Substitutions in a nanobody designed against YdaF

The target is the putative bacterial ribosomal N-acetyltransferase YdaF: MGAISIKIDRESRHAEMGYWIGVPYWGHGYCTEAAEALLEHAFHGLELERVFAHHFKTNPASGRVMEKLGMSCEGCLRRHFFKWGDYIDLMIYGILRSEWIARTQQEGNKRESL

The starting nanobody, numbered sequentially along its chain, is: QVQLVESGGGSVQAGGSLRLSCAASGSTYILLILGWFRQAPGKEREGVAALDSLFGNTYYANSVKGRFTVSLDNAKNTVYLQMNSLKPEDTALYYCAASEWLILNGGRRFRAQYWGQGTQVTVSA

The two are predicted to dock like this:
């Protein structure tokens, strides 16, 4: 069982989604439904512009979940954390409001965003 | 800097009411969980009530359920604790607390990032 955490920057209108308590909560097909509900609330309920998330490179299952959610890989922060006796790369994924809206419309309508 | 400023404490007879306020300022991020803790002399600090500002869920210690109500005025960035039917055992220093992070799954915990200085509540028999 895992948990999803969120932090919202009011002025920039973006949210960071992350894992909590040192255990990756983004892995293994777990929480895709919870993450989809969170994105829907972020973009529709809160009208945010962007949601981003990151995962340790050593947990590629988290990246696959983020891709299933329609998020794009935005980069790799090399040797960003020192944990468990080693440096760990951090992968960054993001999704924009226009991309979330276009994802829904792509099933039956022309994309509005470029 | 995030600041939490409590007000509304005081002395009251058992059965009375008080309303605590906590005004939050200085945060770039939305404070997603806000709440109240209390500490009586010689006792551990304990959670009293909390509210998540994203979904509006509220949480109460068993000892205060039905008597205390936590609420939030988003426009004023102020969280309130309405305390009714007060008992001498409610006597304590009451602290406002807040976090910019919200954990959304079951097993949710309030891990405060910011604390106020506290306001004294004294309930006499």
């Amino acid at each position: 069982m895992g948990a999803i955490s969120i932090k919202i920057d009011r002025e920039s209108r973006h949210a960071e989604m992350g894992y909590w308590i040192g255990v990756p909560y983004w892995g293994h097909g777990y929480c895709t439904e919870a993450a989809e509900a969170l994105l829907e609330h972020a973009f529709h309920g809160l009208e945010l512009e962007r949601v981003f998330a990151h995962h340790f490179k050593t947990n590629p299952a988290s990246g696959r979940v983020m891709e299933k959610l329609g998020m794009s890989c935005e980069g790799c922060l090399r040797r960003h954390f020192f944990k468990w006796g080693d440096y760990i790369d951090l992968m960054i994924y993001g999704i924009l409001r226009s991309e979330w809206i276009a994802r829904t419309q792509q099933e039956g309508n022309k994309r509005e965003s470029l | 800097q995030v600041q939490l400023v409590e007000s509304g404490g005081g002395s009251v007879q058992a059965g009375g009411s008080l309303r605590l306020s906590c005004a939050a300022s200085g945060s770039t991020y939305i404070l997603l969980i806000l709440g109240w803790f209390r500490q009586a002399p010689g006792k551990e600090r304990e959670g009293v009530a909390a509210l998540d500002s994203l979904f509006g869920n509220t949480y109460y210690a068993n000892s205060v359920k039905g008597r205390f109500t936590v609420s939030l005025d988003n426009a004023k960035n102020t969280v309130y604790l309405q305390m009714n039917s007060l008992k001498p055992e409610d006597t304590a220093l009451y602290y406002c607390a807040a976090s910019e992070w919200l954990i959304l799954n079951g097993g949710r915990r309030f891990r405060a990032q910011y604390w106020g200085q506290g306001t004294q509540v004294t309930v006499s028999a």

Every structure here, and every gain, loss or tie in binding, is a computed estimate rather than a measurement.

The first mutant carries Y29Q in CDR1, and all told it is predicted to bind the target far more weakly. The parent's Tyr29 lies against target Lys7, Ile8 and Asp9, on a strand. With glutamine, the complex has no reliable placement, so new contacts cannot be read. A flexible amide is probably a poor replacement for the broad, flat ring. Tyr29 stays.

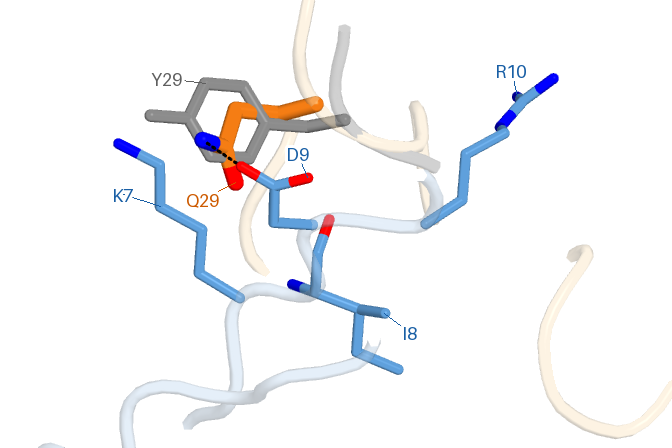
Y29Q beside target Lys7, Ile8, Asp9 and Arg10, with the old side chain gray, the new one orange and the target's residues blue. Only one of the repeated predictions is pictured each time, with dashes for its possible hydrogen bonds; the description keeps to bonds found in a majority of the models.

With L104V in CDR3, the modelled grip on the target is about as tight as before. Leu104 makes a backbone-to-backbone hydrogen bond with target Ile4 and touches Leu38 on a helix. Valine preserves both and also rests against Ile4. A shorter hydrophobic side chain apparently does the same job, and the parent is retained.

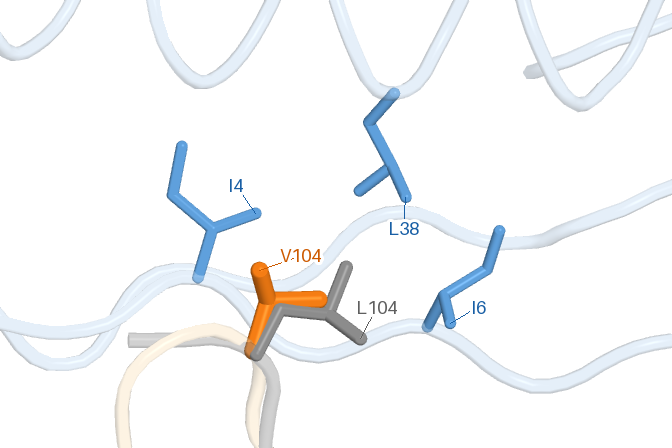
L104V with target Ile4, Ile6 and Leu38.

The predicted interaction suffers badly with I30F+E100R. In the parent, Ile30 in CDR1 bonds to the backbone of target Ile8 and nestles against Ile8 and Arg10, while Glu100 in CDR3 forms a salt bridge with target Lys7. The mutant yields no trustworthy pose. Arginine could repel the lysine, and phenylalanine could crowd the strand, but the effects cannot be separated. Neither substitution is kept.

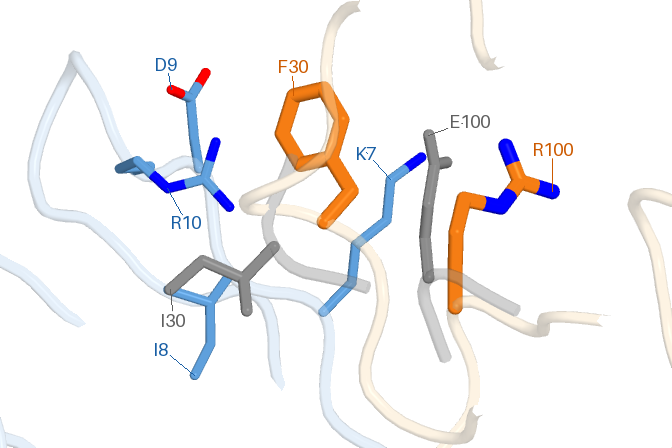
I30F+E100R, overlaid on the parent's pose, with target Lys7, Ile8, Asp9 and Arg10.

The I33Q variant, altered in CDR1, is predicted to bind more strongly. Neither isoleucine nor glutamine at this position makes a consistent contact with the target, so the contacts do not explain the gain. An indirect effect on the shape of the loop is possible. This mutant becomes the parent.

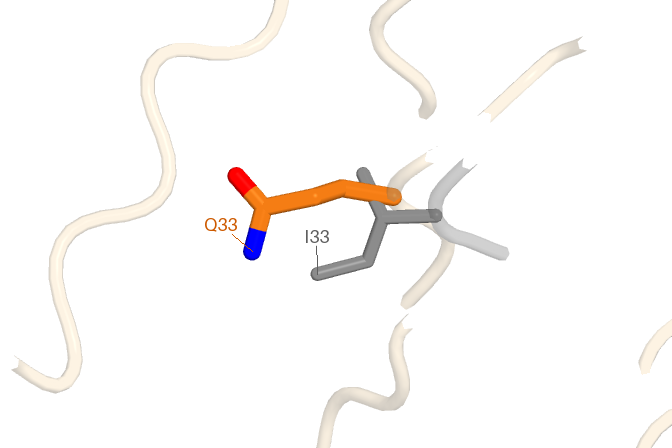
I33Q, with no target residue near enough to be drawn.

The computed grip of L32R+I103L is far looser than the parent's. Leu32 in CDR1 sits against target Ile6 and Ile8, whereas Ile103 in CDR3 only grazes target Ala3, Ile4, Ser5 and Trp20. The mutant cannot be placed with confidence. Putting a charge against hydrophobic isoleucines is the more obvious suspect, although the change at 103 may contribute. Both are dropped.

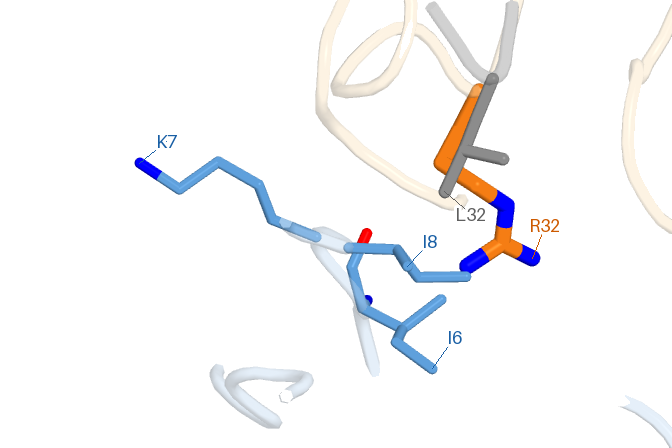
L32R, overlaid on the parent's pose, with target Ile6, Lys7 and Ile8.

When L104V is made in the parent carrying Gln33, the predicted interaction is essentially unaffected. The backbone bond to target Ile4 and the contact with Leu38 again survive. This time it is leucine that also leans on Ile4 and valine that does not, so that small difference seems to matter little. Leu104 remains.

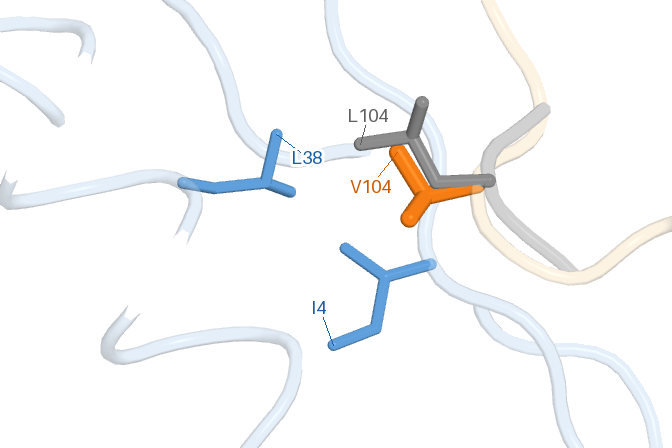
L104V with target Ile4 and Leu38.

All told, L32W+L102F is expected to bind much more weakly. The parent's Leu32 meets target Ile6 and Ile8, and Leu102 in CDR3 pairs its backbone with that of Ile6. No dependable pose emerges for the mutant. Both replacements are hydrophobic, so the trouble may be shape: a rigid ring at either position could keep the binder from approaching the strand closely. The leucines stay.

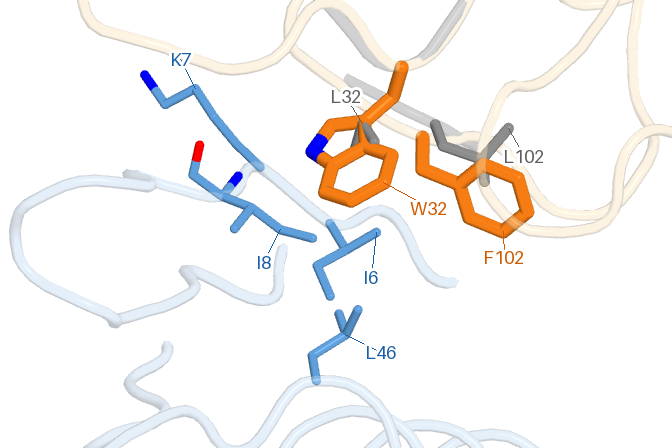
L32W+L102F, overlaid on the parent's pose, with target Ile6, Lys7, Ile8 and Leu46.

N105S in CDR3 leaves the modelled grip no tighter or looser to speak of. In this parent, Asn105 merely brushes target Gly2 and Ala3, near the start of the chain. Serine settles against Ala3, but this peripheral contact seems to be worth little. The parent is unchanged.

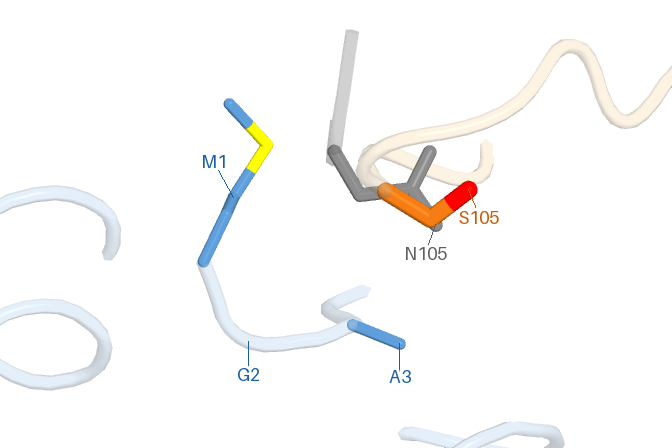
N105S with target Met1, Gly2 and Ala3.

With I103E+L104P, the computed interaction suffers. Glu103 only skims target Ser5, where isoleucine also brushed Ala3, Ile4 and Trp20. Pro104 touches target Ala3 and Ile4 but loses leucine's contact with Leu38 and its backbone bond to Ile4. Proline has no backbone NH to donate and pairs poorly with strands, which is a plausible cause, though the glutamate may share the blame. Binder Leu102 gains a contact with target Ile6, but the pair is discarded.

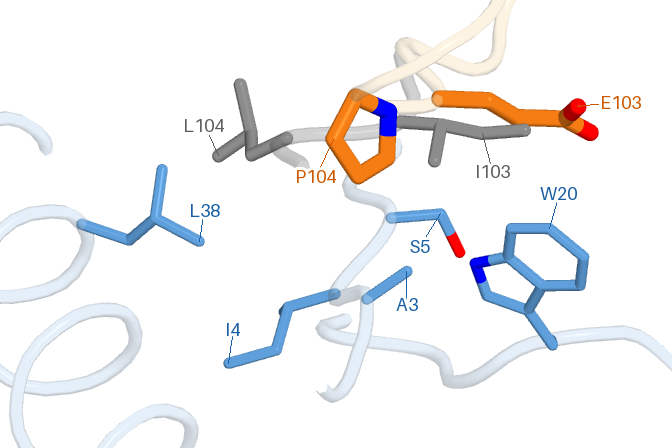
I103E+L104P with target Ala3, Ile4, Ser5, Trp20 and Leu38.

The L54F+N105S variant is predicted to bind the target more strongly. Leu54 in CDR2 reaches only the helical target residues His41 and Leu46. Phenylalanine keeps these, extends to Ile6, Ile8, Leu38 and Ala42, and hydrogen-bonds to His41 through its backbone. The ring appears to fill a largely hydrophobic hollow between strand and helix. Ser105 touches target Ala3, as it did when N105S alone was neutral, so L54F probably supplies the gain.

Other parts of the binder also draw in: Thr28 forms a backbone bond with target Arg10, Phe55 meets Leu38, and Leu102 meets Ile6. Both substitutions pass into the new parent.

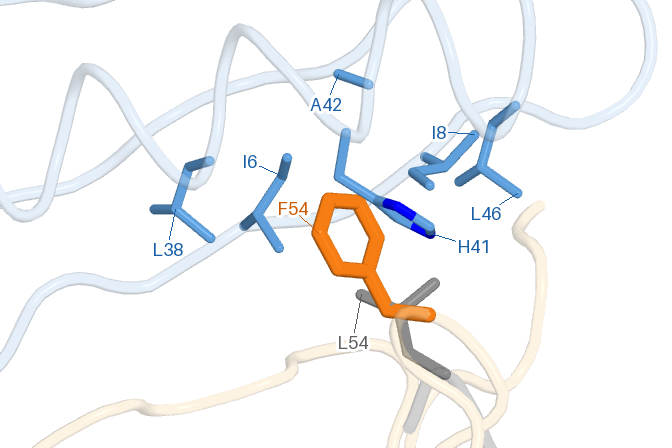
L54F with target Ile6, Ile8, Leu38, His41, Ala42 and Leu46.

The predicted grip of T28R+I103T is tighter than before. Arg28 in CDR1 keeps threonine's backbone bond to target Arg10 and adds a salt bridge as it lies against Asp9. Thr103 rests on target Ser5, which isoleucine only grazed, while binder Leu102 loses its side-chain contact with Ile6. A positive charge beside an aspartate and a small polar group beside a serine are both sensible matches, and neither can be credited alone. Both are carried forward.

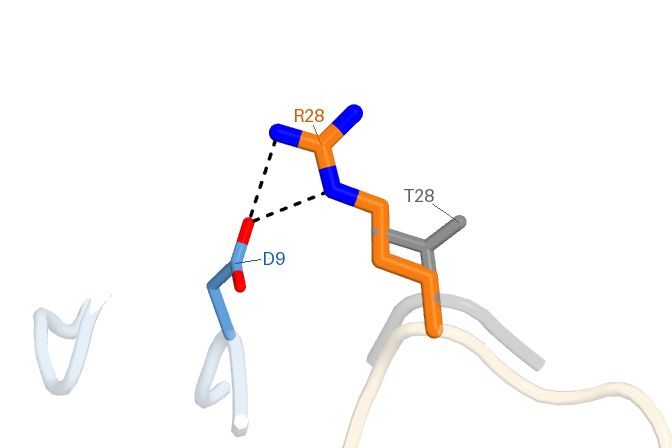
T28R with target Asp9.

The modelled interaction is little affected by S105T+R111V, both in CDR3. Thr105 sits against target Ala3, which Ser105 now only brushes along with Gly2, and binder Leu102 regains its contact with Ile6. Position 111 has no lasting target contact as either arginine or valine. These small adjustments bring no evident benefit, so the parent stands.

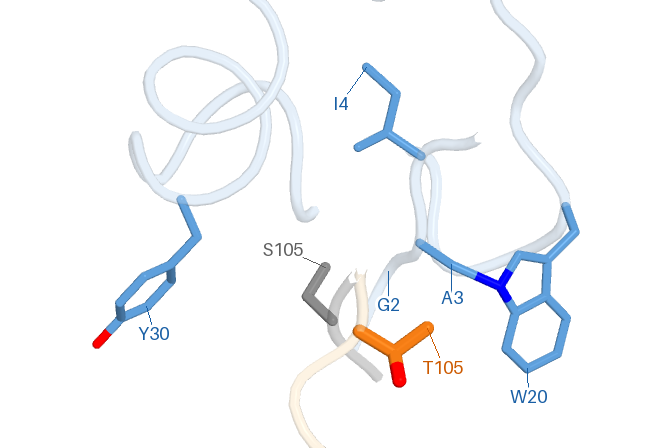
S105T with target Gly2, Ala3, Ile4, Trp20 and Tyr30.

All told, Y29R is computed to bind far more weakly. Arginine still lies along target Lys7 and Ile8, but it loses tyrosine's contact with Asp9 and brings a positive charge close to Lys7. Repulsion probably hurts, yet uncharged glutamine was also very costly here, so loss of the aromatic ring is the likelier common cause. Tyr29 is retained.

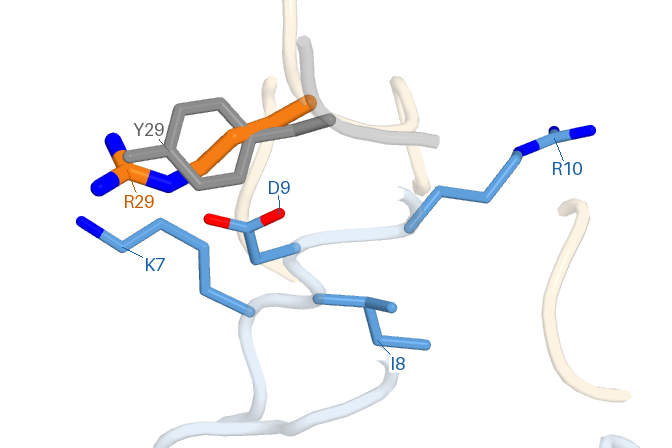
Y29R with target Lys7, Ile8, Asp9 and Arg10.

The expected grip of F54Y+G107H is much the same as the parent's. Tyr54 preserves all of phenylalanine's contacts and adds hydrogen bonds to the backbone of target Leu38 and Ala42. His107 in CDR3 leans on target Met1, which glycine hardly reached. Burying a hydroxyl means stripping it of water, and the new bonds may only repay that cost, although opposing effects of the two substitutions are also possible. Neither is adopted.

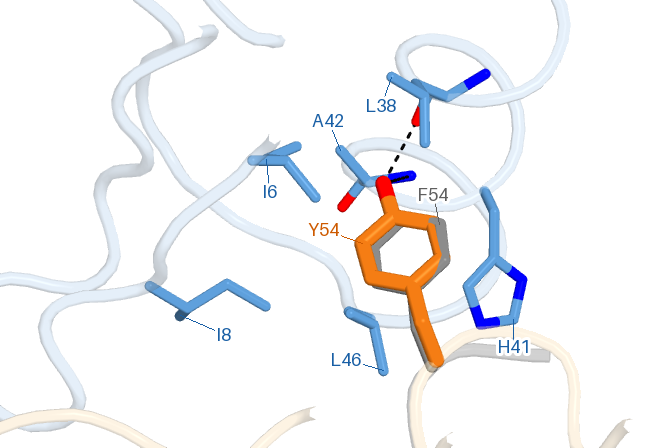
F54Y with target Ile6, Ile8, Leu38, His41, Ala42 and Leu46.

The predicted interaction suffers with I30S+W101Y. Ser30 keeps the backbone bond and contact with target Ile8 but no longer reaches Arg10. Trp101 in CDR3 spreads across target Ser5, Ile6, Lys7 and Glu16, whereas tyrosine meets only Lys7. Both smaller side chains cover less surface, and either could account for the decline. The salt bridge from binder Glu100 to target Lys7, absent in this parent, returns without rescuing the mutant. The parent is kept.

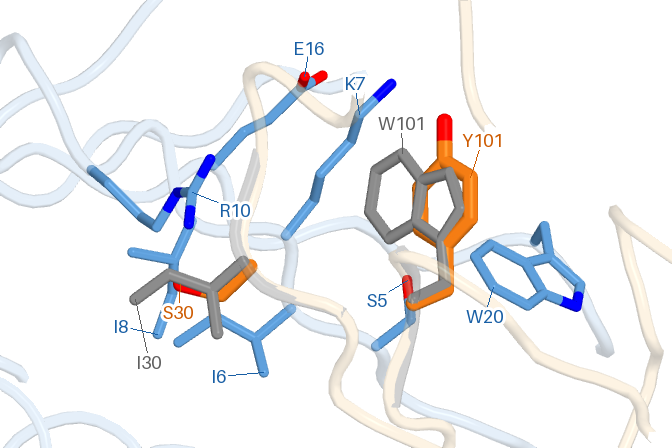
I30S+W101Y with target Ser5, Ile6, Lys7, Ile8, Arg10, Glu16 and Trp20.

The L102N+G106N variant, altered twice in CDR3, is predicted to bind much more weakly. Asn102 retains the backbone bond to target Ile6, Asn106 touches Met1 where glycine only skimmed Met1 and Gly2, and binder Phe55 slips away from target Leu38. These modest changes do not readily explain so large a drop. A polar group beside Ile6 may be unwelcome, or the loop may need glycine's flexibility. Both substitutions are set aside.

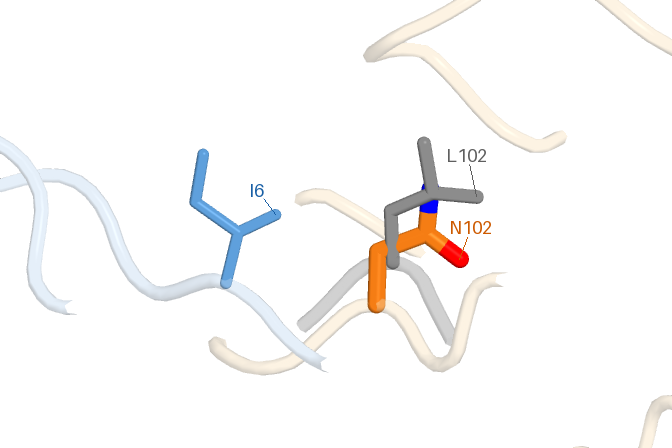
L102N with target Ile6.

T103Q makes the modelled grip looser than before. Thr103 rests against target Ser5, but the longer glutamine meets Ala3 instead. Binder Ser105 picks up a hydrogen bond to the backbone of target Ile4, evidently without making up the difference. Threonine's compact, branched shape favors an extended backbone and may fit better opposite the serine. Thr103 stays.

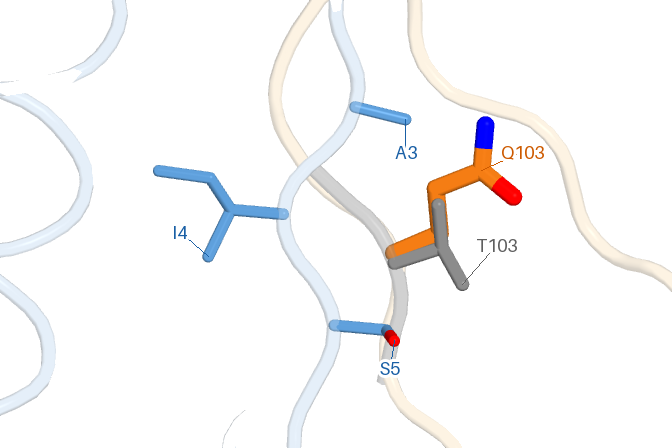
T103Q with target Ala3, Ile4 and Ser5.

With F55H+S105G, the computed interaction suffers. Phe55 in CDR2 spans target Leu38 and His41, while the more polar histidine keeps only His41. Gly105 brushes target Gly2 and Ala3 just as serine did. Elsewhere, binder Thr103 gains a hydrogen bond to Ser5, but Phe54 loses touch with Ala42 and Leu104 loses its side-chain contact with Ile4. Thinner hydrophobic packing is a reasonable explanation, though glycine could also loosen CDR3. The pair is not kept.

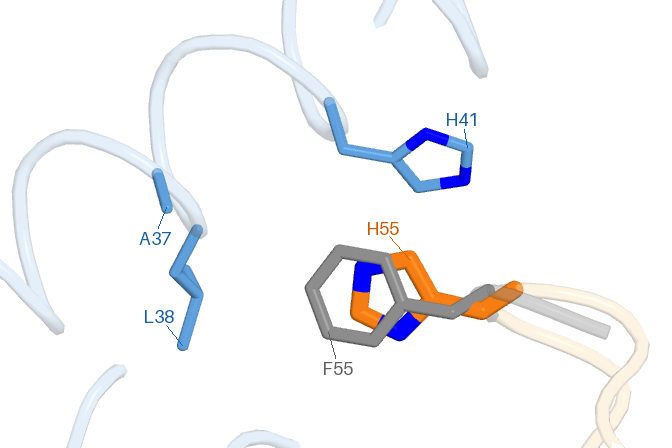
F55H with target Ala37, Leu38 and His41.

All told, F54G+L104R is expected to bind the target more weakly. Gly54 keeps the backbone bond to target His41 but gives up all the ring's packing between strand and helix. Arg104 likewise keeps its backbone bond to target Ile4 while losing leucine's packing against Ile4 and Leu38. The share of each is unknown, but together they suggest that backbone bonds need hydrophobic side chains to support them. The parent stays as it is.

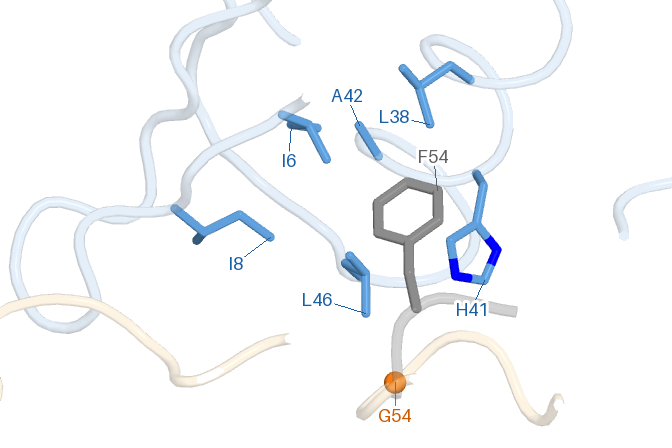
F54G with target Ile6, Ile8, Leu38, His41, Ala42 and Leu46.

The best design overall carries T28R+I33Q+L54F+I103T+N105S. It is predicted to bind far better than the starting nanobody, although confidence in its modelled interface is only moderate.

Its sequence is: QVQLVESGGGSVQAGGSLRLSCAASGSRYILLQLGWFRQAPGKEREGVAALDSFFGNTYYANSVKGRFTVSLDNAKNTVYLQMNSLKPEDTALYYCAASEWLTLSGGRRFRAQYWGQGTQVTVSA

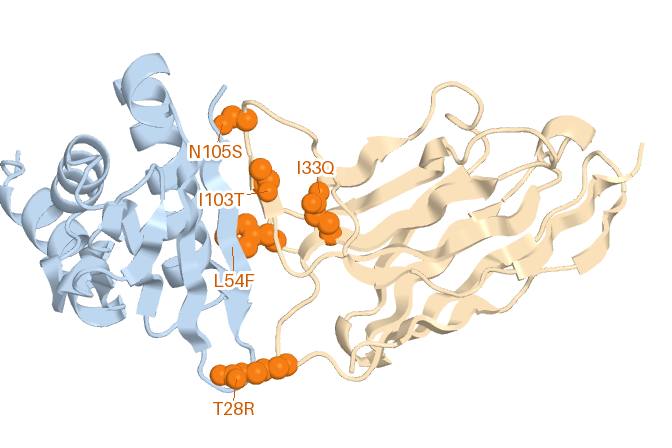
The whole final complex, with the target pale blue, the binder pale orange and the side chains that differ from the start shown as orange spheres.

The predictions favor a binder that runs along the target's strand from Ile4 to Asp9 and covers the hydrophobic surface between it and the neighboring helix. Binder positions 104, 102, 30 and 28 provide backbone bonds to target Ile4, Ile6, Ile8 and Arg10, respectively. Around these, the clearest side-chain preferences are for tyrosine at 29, over target Lys7 to Asp9, and for an aromatic ring at 54, reaching from Ile6 and Ile8 to Leu38, His41, Ala42 and Leu46. Position 104 accepts leucine or valine against Leu38, and 103 prefers threonine to glutamine opposite Ser5. Gln33 is also favored, for reasons the contacts do not reveal.

Evidence from paired substitutions is less certain, but it supports aliphatic side chains at binder positions 30, 32 and 102, a broad tryptophan at 101, phenylalanine at 55 and arginine at 28 facing target Asp9. Extra contacts from positions 105 and 107 to the target's first few residues appear to add little. The predictions argue against positive charge at 29 or 100 near target Lys7, polar or charged groups in the hydrophobic patch, bulky rings at 30, 32 or 102, proline at 104, and shrinking the side chains that cover the strand and helix most broadly.